Sequence Determinants of a Nanobody Interface on EutQ from Paracoccus

The surface covered by the binder is a composite one: a loop near the N-terminus of the target, a short acidic turn, the edge of a β-strand and the C-terminal tail lie side by side and are contacted together. The target is the ethanolamine utilization protein EutQ from Paracoccus, possibly a single domain of it, and the binder is a nanobody of 115 residues. Both chains are numbered sequentially, so binder positions do not follow an antibody numbering scheme.

Target sequence: MEIAPMDTPGVNAFLQDVVGADNPDKPITCGFFRLEASAEPLVYTYDYDETKLILEGEITVSDGTNSIDATAGDVLLLPKGATVTFTTKTAGKAYVCGARLRDTA
Starting nanobody sequence: EVQLVESGGGLVQTGDSLRLSCAASGSTSGIIYMAWFRQAPGKQRELVARVNYDGRAYYADFAKVRFTISRDTAKQTVYLQMSSLRPEDTAVYYCAVRTRSGKYWGQGTQVTVSS

In the starting model, CDR1 and CDR2 face the N-terminal loop of the target, where Asp7 is the dominant feature. The binder's Asn52, Tyr53 and Arg56 all contact this aspartate, and the binder's own Asp54 sits close to it with the same charge. CDR3 reaches target strand residues Tyr44 and Thr45, and Lys103 meets the tail at Thr104. Framework residues Phe37, Gln44 and Leu47 complete the contact with the tail and with target Asp22. The structures and the outcomes reported here are all computed; no experiment has yet tested any of them. Each variant is compared with the current lead, the best design reached at that point.

1. What K103L does to binding, according to the model, is strengthen it, and the substitution is carried forward. In the starting design, the Lys103 side chain hydrogen-bonds to the backbone of target Thr104 and packs against that residue. Leu103 keeps the packing, while its own backbone hydrogen-bonds to target Asp47. Nearby, binder Phe37 and Arg45 now pack on target Leu101, although Ile32 loses Thr8 and Arg98 loses its packing on Tyr44. A plausible reason is that a nonpolar side chain suits this packing position better than a charged one.

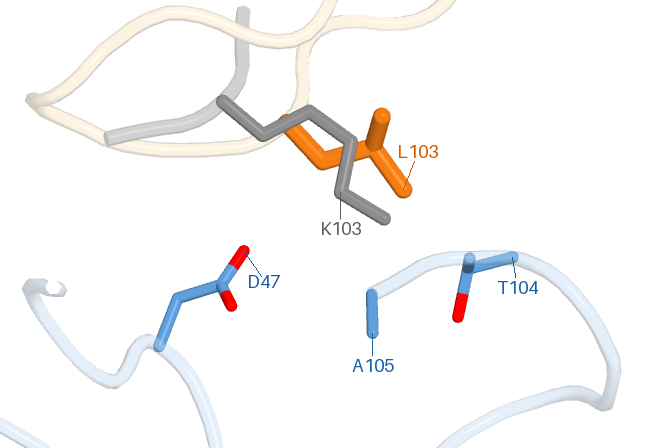
Close-up of K103L, with the old side chain in gray, the new one in orange and target residues Asp47, Thr104 and Ala105 in blue. In every panel, a dashed line is a polar contact in that particular model; only those that persist from model to model count as bonds in the text.

2. Should Y58R/S101Y be adopted, the target is predicted to be held more tightly, and the pair joins the current lead. Tyr58 in CDR2 packs on target Pro5; Arg58 instead hydrogen-bonds through its side chain to the backbone of Pro5 and forms a salt bridge with Asp7. In CDR3, Ser101 has no lasting contact, and Tyr101 only grazes target Thr45. Arg98 regains its packing on Tyr44 but gives up a salt bridge with Asp47. The new charge pairing at position 58 may contribute, but the two substitutions are not separated here.

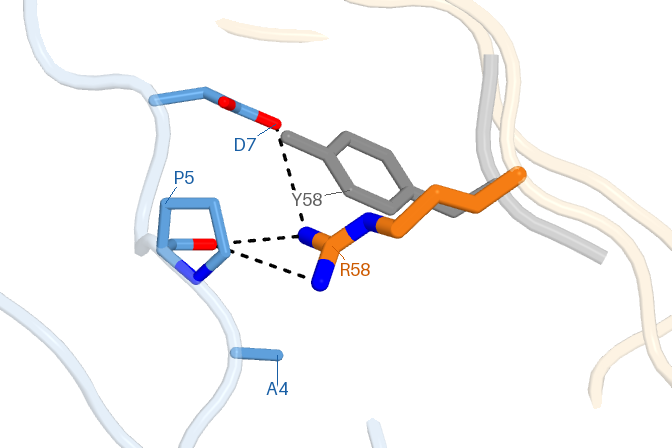
Close-up of Y58R beside target residues Ala4, Pro5 and Asp7.

3. The complex formed by the R58K variant is predicted to associate far less readily than the current lead, which stays unchanged. Lys58 retains both modelled contacts of Arg58, the hydrogen bond to the backbone of target Pro5 and the salt bridge with Asp7. The losses lie alongside: Ile32 no longer packs on Asp7, and Arg50 loses its salt bridge with the same residue. Positive charge alone is therefore apparently not enough at this position, though the contacts do not fully account for so large a drop.

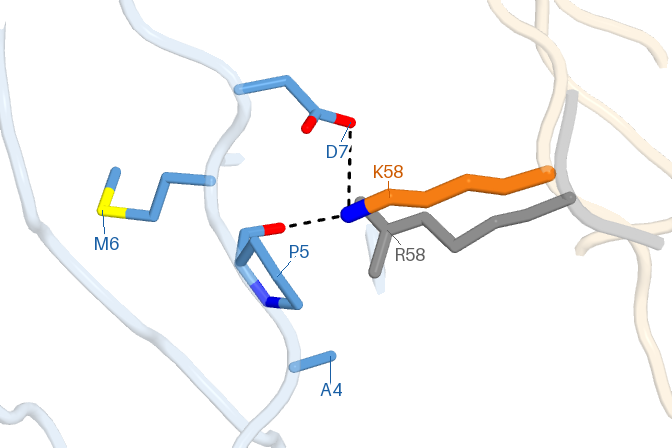
Close-up of R58K beside target residues Ala4, Pro5, Met6 and Asp7.

4. Benchmarked against the current lead, the N52Y/R98Q variant ranks far lower for predicted binding and is set aside. In the lead, Asn52 hydrogen-bonds to and packs on target Asp7. Arg98 hydrogen-bonds to Tyr44 and to the backbone of Thr104, and packs on Tyr44 and Ala105. The model places the variant too uncertainly for its new contacts to be read. R98Q removes a positive charge and N52Y adds bulk, so either could be harmful, and the result does not say which matters more.

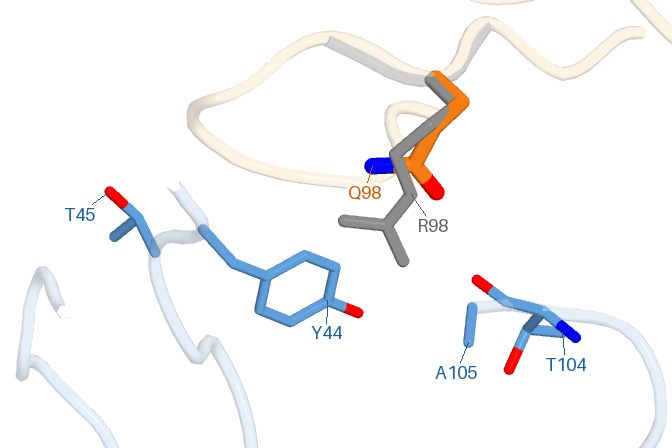
Close-up of R98Q, laid onto the pose of the earlier design, beside target residues Tyr44, Thr45, Thr104 and Ala105.

5. The Y33K variant is predicted to show weaker binding than the current lead, and Tyr33 is retained. The side chain of Tyr33, in CDR1, hydrogen-bonds to the backbone of target Ala105 in the C-terminal tail. Lys33 turns to the backbone of Met6 in the N-terminal loop instead. Around it, Ile32 and Tyr53 lose their packing on Asp7, and Arg58 exchanges its hydrogen bond to the backbone of Pro5 for packing on that residue. The loss of the link to the tail probably costs more than the new hydrogen bond returns.

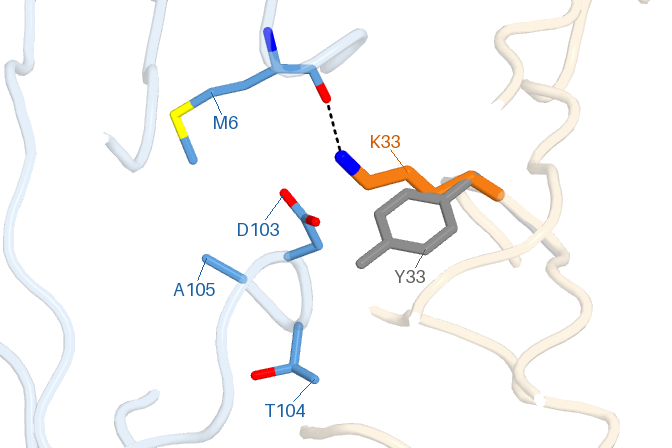
Close-up of Y33K beside target residues Met6, Asp103, Thr104 and Ala105.

6. What L103K does to binding is, by prediction, weaken it, so Leu103 remains. This substitution restores the starting residue, now in the context of Arg58 and Tyr101. Leu103 packs on target Thr104; Lys103 packs there too and adds a side-chain hydrogen bond to the Thr104 backbone. The variant thus gains a polar contact and still falls behind. One likely explanation is that burying a charged side chain here costs more than the hydrogen bond repays.

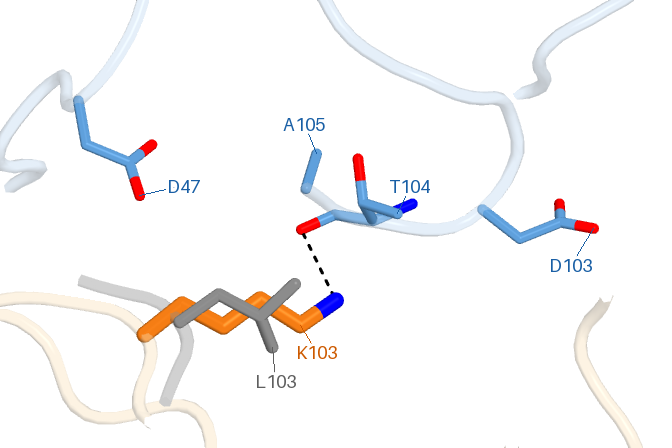
Close-up of L103K beside target residues Asp47, Asp103, Thr104 and Ala105.

7. Should R58N be adopted, the target is expected to be held more weakly, and the lead does not change. Arg58 contributes a hydrogen bond to the backbone of target Pro5 and a salt bridge with Asp7, whereas Asn58 makes no lasting contact. The packing of Ile32 on Asp7 and the salt bridge from Arg50 to Asp7 disappear as well. Asparagine is shorter and carries no charge, which probably leaves it unable to replace what arginine does beside an aspartate.

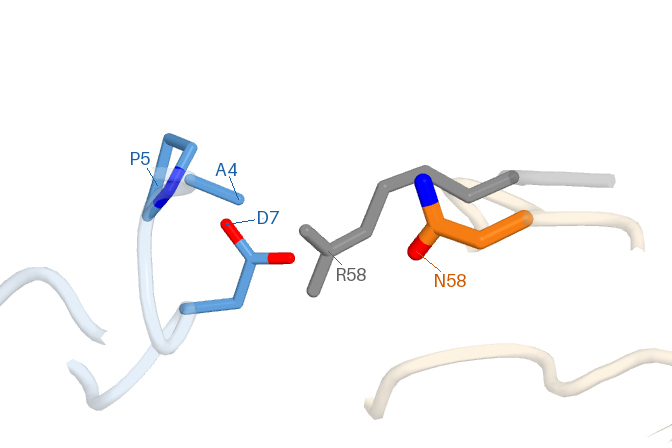
Close-up of R58N beside target residues Ala4, Pro5 and Asp7.

8. The complex formed by the Y53F/Y101M variant is predicted to associate less readily than the current lead, and neither substitution is kept. Phe53 packs on target Asp7 and Pro9 just as Tyr53 does. Met101 loses the slight contact that Tyr101 has with Thr45. Elsewhere, Ile32 comes away from Asp7, and Arg98 loses both its hydrogen bond to Tyr44 and its packing there. The direct changes are small, so the contacts give no clear reason, and the effect cannot be assigned to either position.

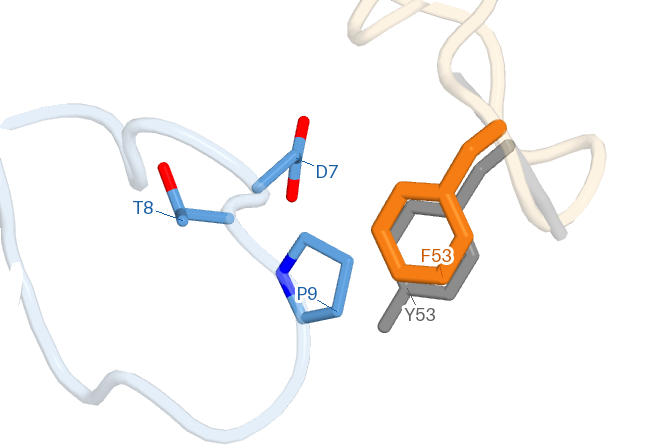
Close-up of Y53F beside target residues Asp7, Thr8 and Pro9.

9. Benchmarked against the current lead, the R58I variant ranks lower for predicted binding, and Arg58 stays in place. Ile58 gives up the hydrogen bond to the backbone of target Pro5 and the salt bridge with Asp7, keeping only a marginal touch on Asp7. Arg98 shifts its attention from Tyr44 to a salt bridge with Asp47, and Ile32 loses Asp7. A nonpolar side chain cannot answer the charge of Asp7, which is a reasonable explanation for the decline.

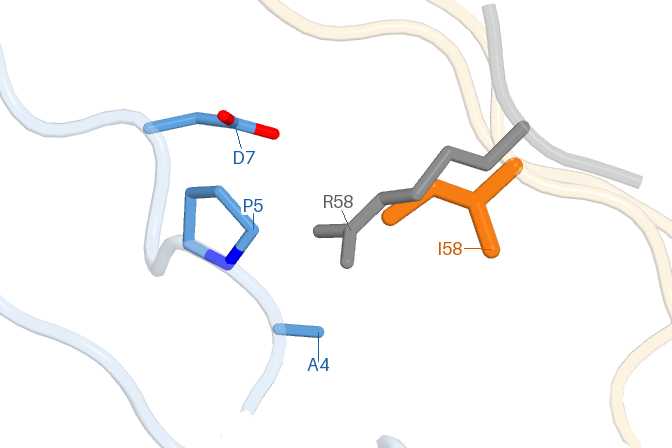
Close-up of R58I beside target residues Ala4, Pro5 and Asp7.

10. The I32L/R98F variant is expected to show far weaker binding than the current lead, which is left as it was. Ile32 packs on target Asp7, while Leu32 has only a slight contact with Pro9. Phe98 still packs on Tyr44 and Ala105, but the hydrogen bonds of Arg98 to Tyr44 and to the Thr104 backbone are gone. Phenylalanine cannot form such side-chain hydrogen bonds, which may explain part of the loss; the share belonging to I32L remains unknown.

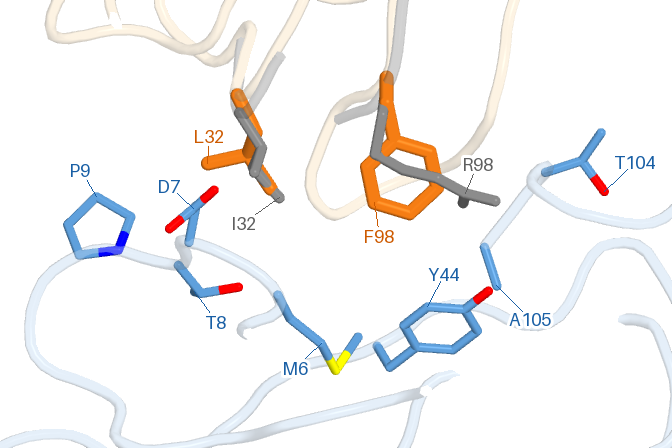
Close-up of I32L/R98F beside target residues Met6, Asp7, Thr8, Pro9, Tyr44, Thr104 and Ala105.

11. What R100I does to binding, as far as the model can tell, is leave it about as it is; the substitution is not carried forward. Arg100 packs on target Val43, and its backbone hydrogen-bonds to Thr45. Ile100 loses the packing on Val43 but preserves the backbone hydrogen bonding with Thr45. The backbone probably matters more than the side chain here, which would explain why exchanging a charged residue for a nonpolar one changes so little.

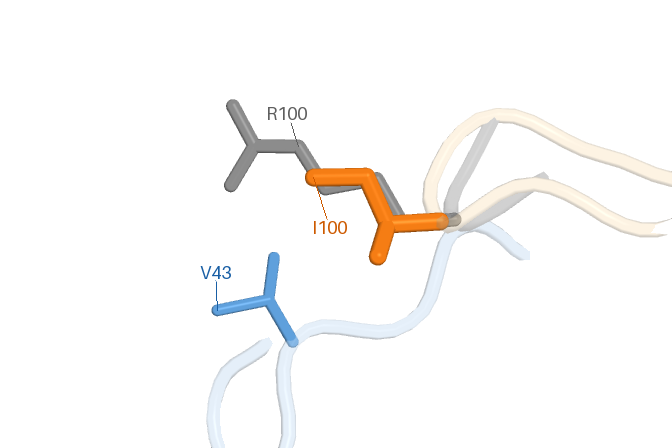
Close-up of R100I beside target residue Val43.

12. Should N52H be adopted, the target is predicted to be held far more weakly, and Asn52 is retained. His52 still packs on target Asp7 but lacks the hydrogen bond that Asn52 makes to it. The surroundings suffer too: Ile32 no longer packs on Asp7, and the salt bridge from Arg50 to Asp7 is lost. The larger histidine ring possibly crowds its neighbours around this aspartate, so that several contacts fail together.

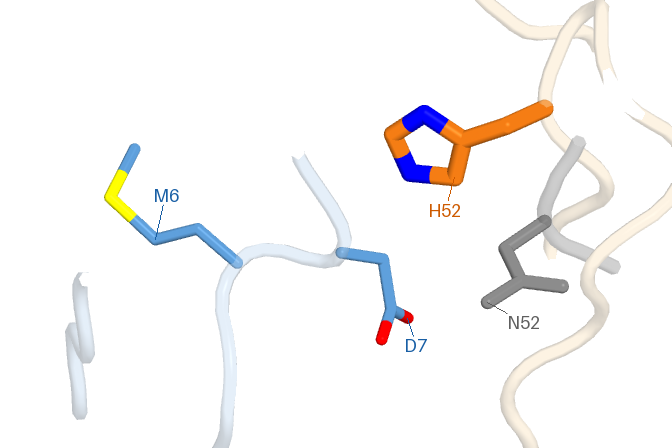
Close-up of N52H beside target residues Met6 and Asp7.

13. The complex formed by the Y33D variant is predicted to associate far less readily than the current lead, so Tyr33 stays. Asp33 makes no lasting contact, and the hydrogen bond of Tyr33 to the backbone of target Ala105 is lost. Arg50 loses its salt bridge with Asp7, Arg58 its hydrogen bond to the Pro5 backbone, and Arg98 its hydrogen bond to Tyr44, though Arg98 finds the backbone of Met6. A negative charge is probably unwelcome on a target surface already rich in aspartate.

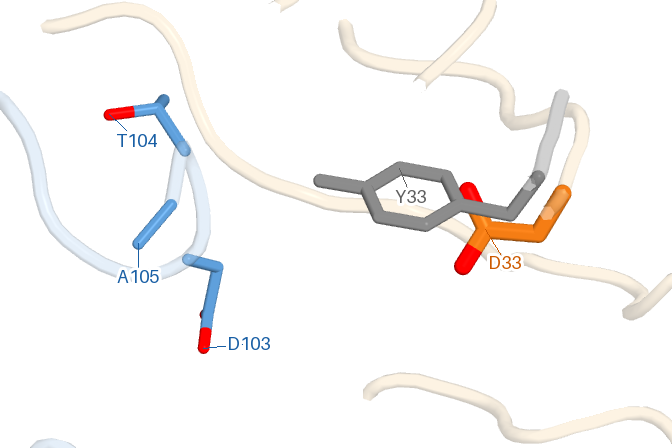
Close-up of Y33D beside target residues Asp103, Thr104 and Ala105.

14. Benchmarked against the current lead, the R50Y variant ranks far lower for predicted binding and is not adopted. Arg50, in CDR2, forms a salt bridge with target Asp7. The variant's placement is too uncertain to show what Tyr50 does instead. Tyrosine carries no positive charge to pair with the aspartate, which is the likeliest reason for the fall, although the model offers no reliable contacts to confirm it.

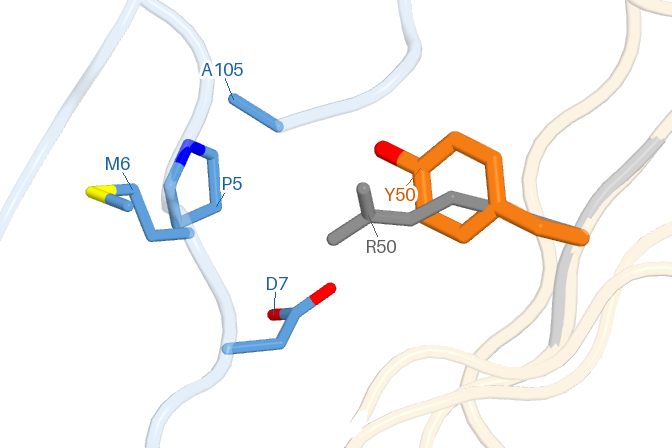
Close-up of R50Y, laid onto the pose of the earlier design, beside target residues Pro5, Met6, Asp7 and Ala105.

15. The G102P variant is predicted to show weaker binding than the current lead, and Gly102 is kept. Gly102 makes only slight contact with target Asp47, whereas Pro102 packs on both Thr45 and Asp47. Against this local gain, Arg100 loses a backbone-to-backbone hydrogen bond with Thr45, Arg98 its hydrogen bond to Tyr44, and Tyr53 its packing on Asp7. The rigid proline ring may hold CDR3 in a less favourable shape.

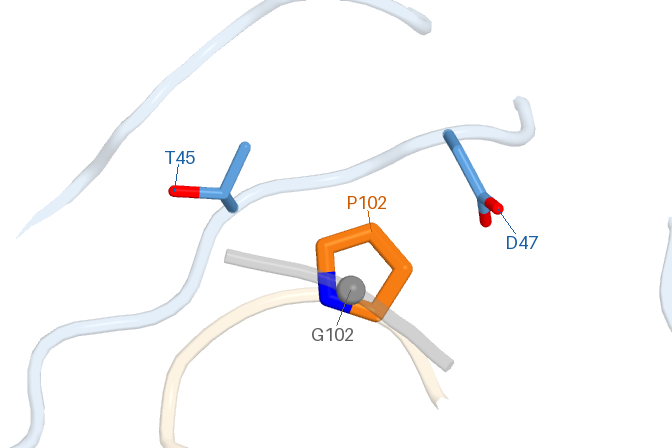
Close-up of G102P beside target residues Thr45 and Asp47.

16. What I32T does to binding is, by prediction, weaken it, and Ile32 remains in the lead. Ile32 packs on target Asp7, but Thr32 makes no lasting contact. Arg98 gains a salt bridge with Asp47 and Trp105 packs on Leu101, yet Arg50 loses its salt bridge with Asp7, Tyr53 its packing there, and Arg98 its hydrogen bond to Tyr44. Threonine is smaller and more polar, and probably fills this position less well.

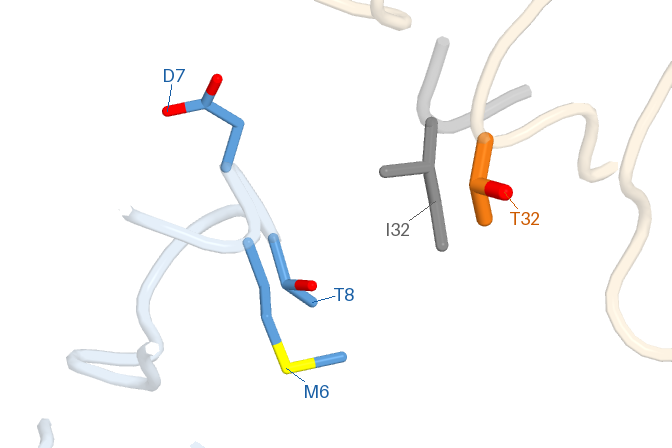
Close-up of I32T beside target residues Met6, Asp7 and Thr8.

17. Should N52S be adopted, the target is expected to be held more tightly, and the substitution enters the current lead. Ser52 gives up the hydrogen bond of Asn52 to target Asp7 but still packs on that residue, and Ile32 now packs on Thr8 as well. The hydrogen bond is evidently not essential in the model. The smaller serine may simply leave more room for its neighbours around Asp7.

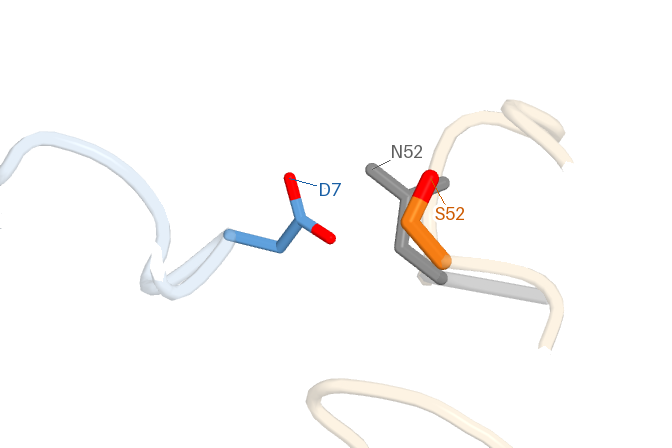
Close-up of N52S beside target residue Asp7.

18. The complex formed by the I32H variant is predicted to associate about as readily as the current lead, and the substitution is not carried forward. Ile32 packs on target Asp7 and Thr8; His32 packs on Thr8 and Pro9 instead. Arg50 gains a side-chain hydrogen bond to the backbone of Pro5. The ring of histidine apparently offers enough surface to make up for the lost contact with Asp7.

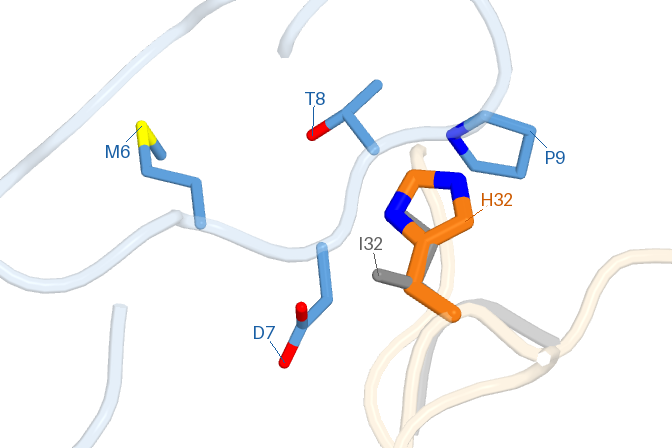
Close-up of I32H beside target residues Met6, Asp7, Thr8 and Pro9.

The best design overall is therefore the starting nanobody with K103L, Y58R/S101Y and N52S, and it is predicted to bind far better than the start.

Final nanobody sequence: EVQLVESGGGLVQTGDSLRLSCAASGSTSGIIYMAWFRQAPGKQRELVARVSYDGRARYADFAKVRFTISRDTAKQTVYLQMSSLRPEDTAVYYCAVRTRYGLYWGQGTQVTVSS

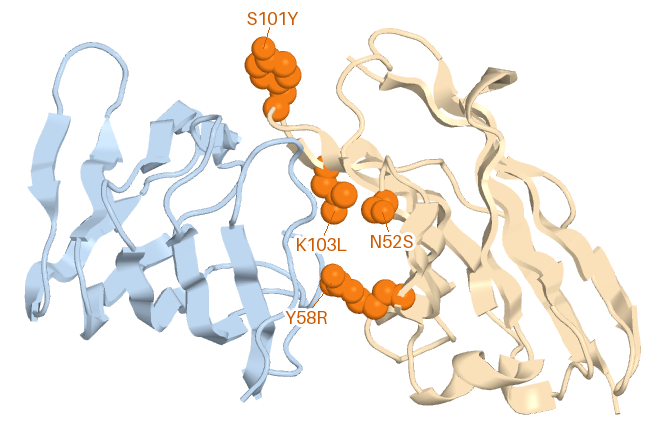
The whole final complex, with the target in pale blue, the binder in pale orange and the side chains that differ from the start as orange spheres.

What this target wants from a binder, so far as the predictions show, is positive charge around Asp7 and close packing on the C-terminal tail. Arginine is favored at position 58, where lysine, asparagine and isoleucine all fall behind, and at position 50, where only tyrosine is tried. Position 52 favors a small side chain: serine improves on asparagine, and histidine is much worse. At position 32 a side chain able to pack is preferred, with isoleucine and histidine about equal and threonine weaker.

Along the tail, the predictions favor tyrosine at position 33 and leucine over lysine at position 103. Arg98 links the tail to the target strand and appears valuable, but it is replaced only alongside other substitutions, so its own weight is uncertain. The same doubt covers positions 53 and 101. Position 100 tolerates isoleucine, provided its backbone still meets Thr45. The features to avoid are a negative charge at position 33, bulk at position 52 and proline at position 102.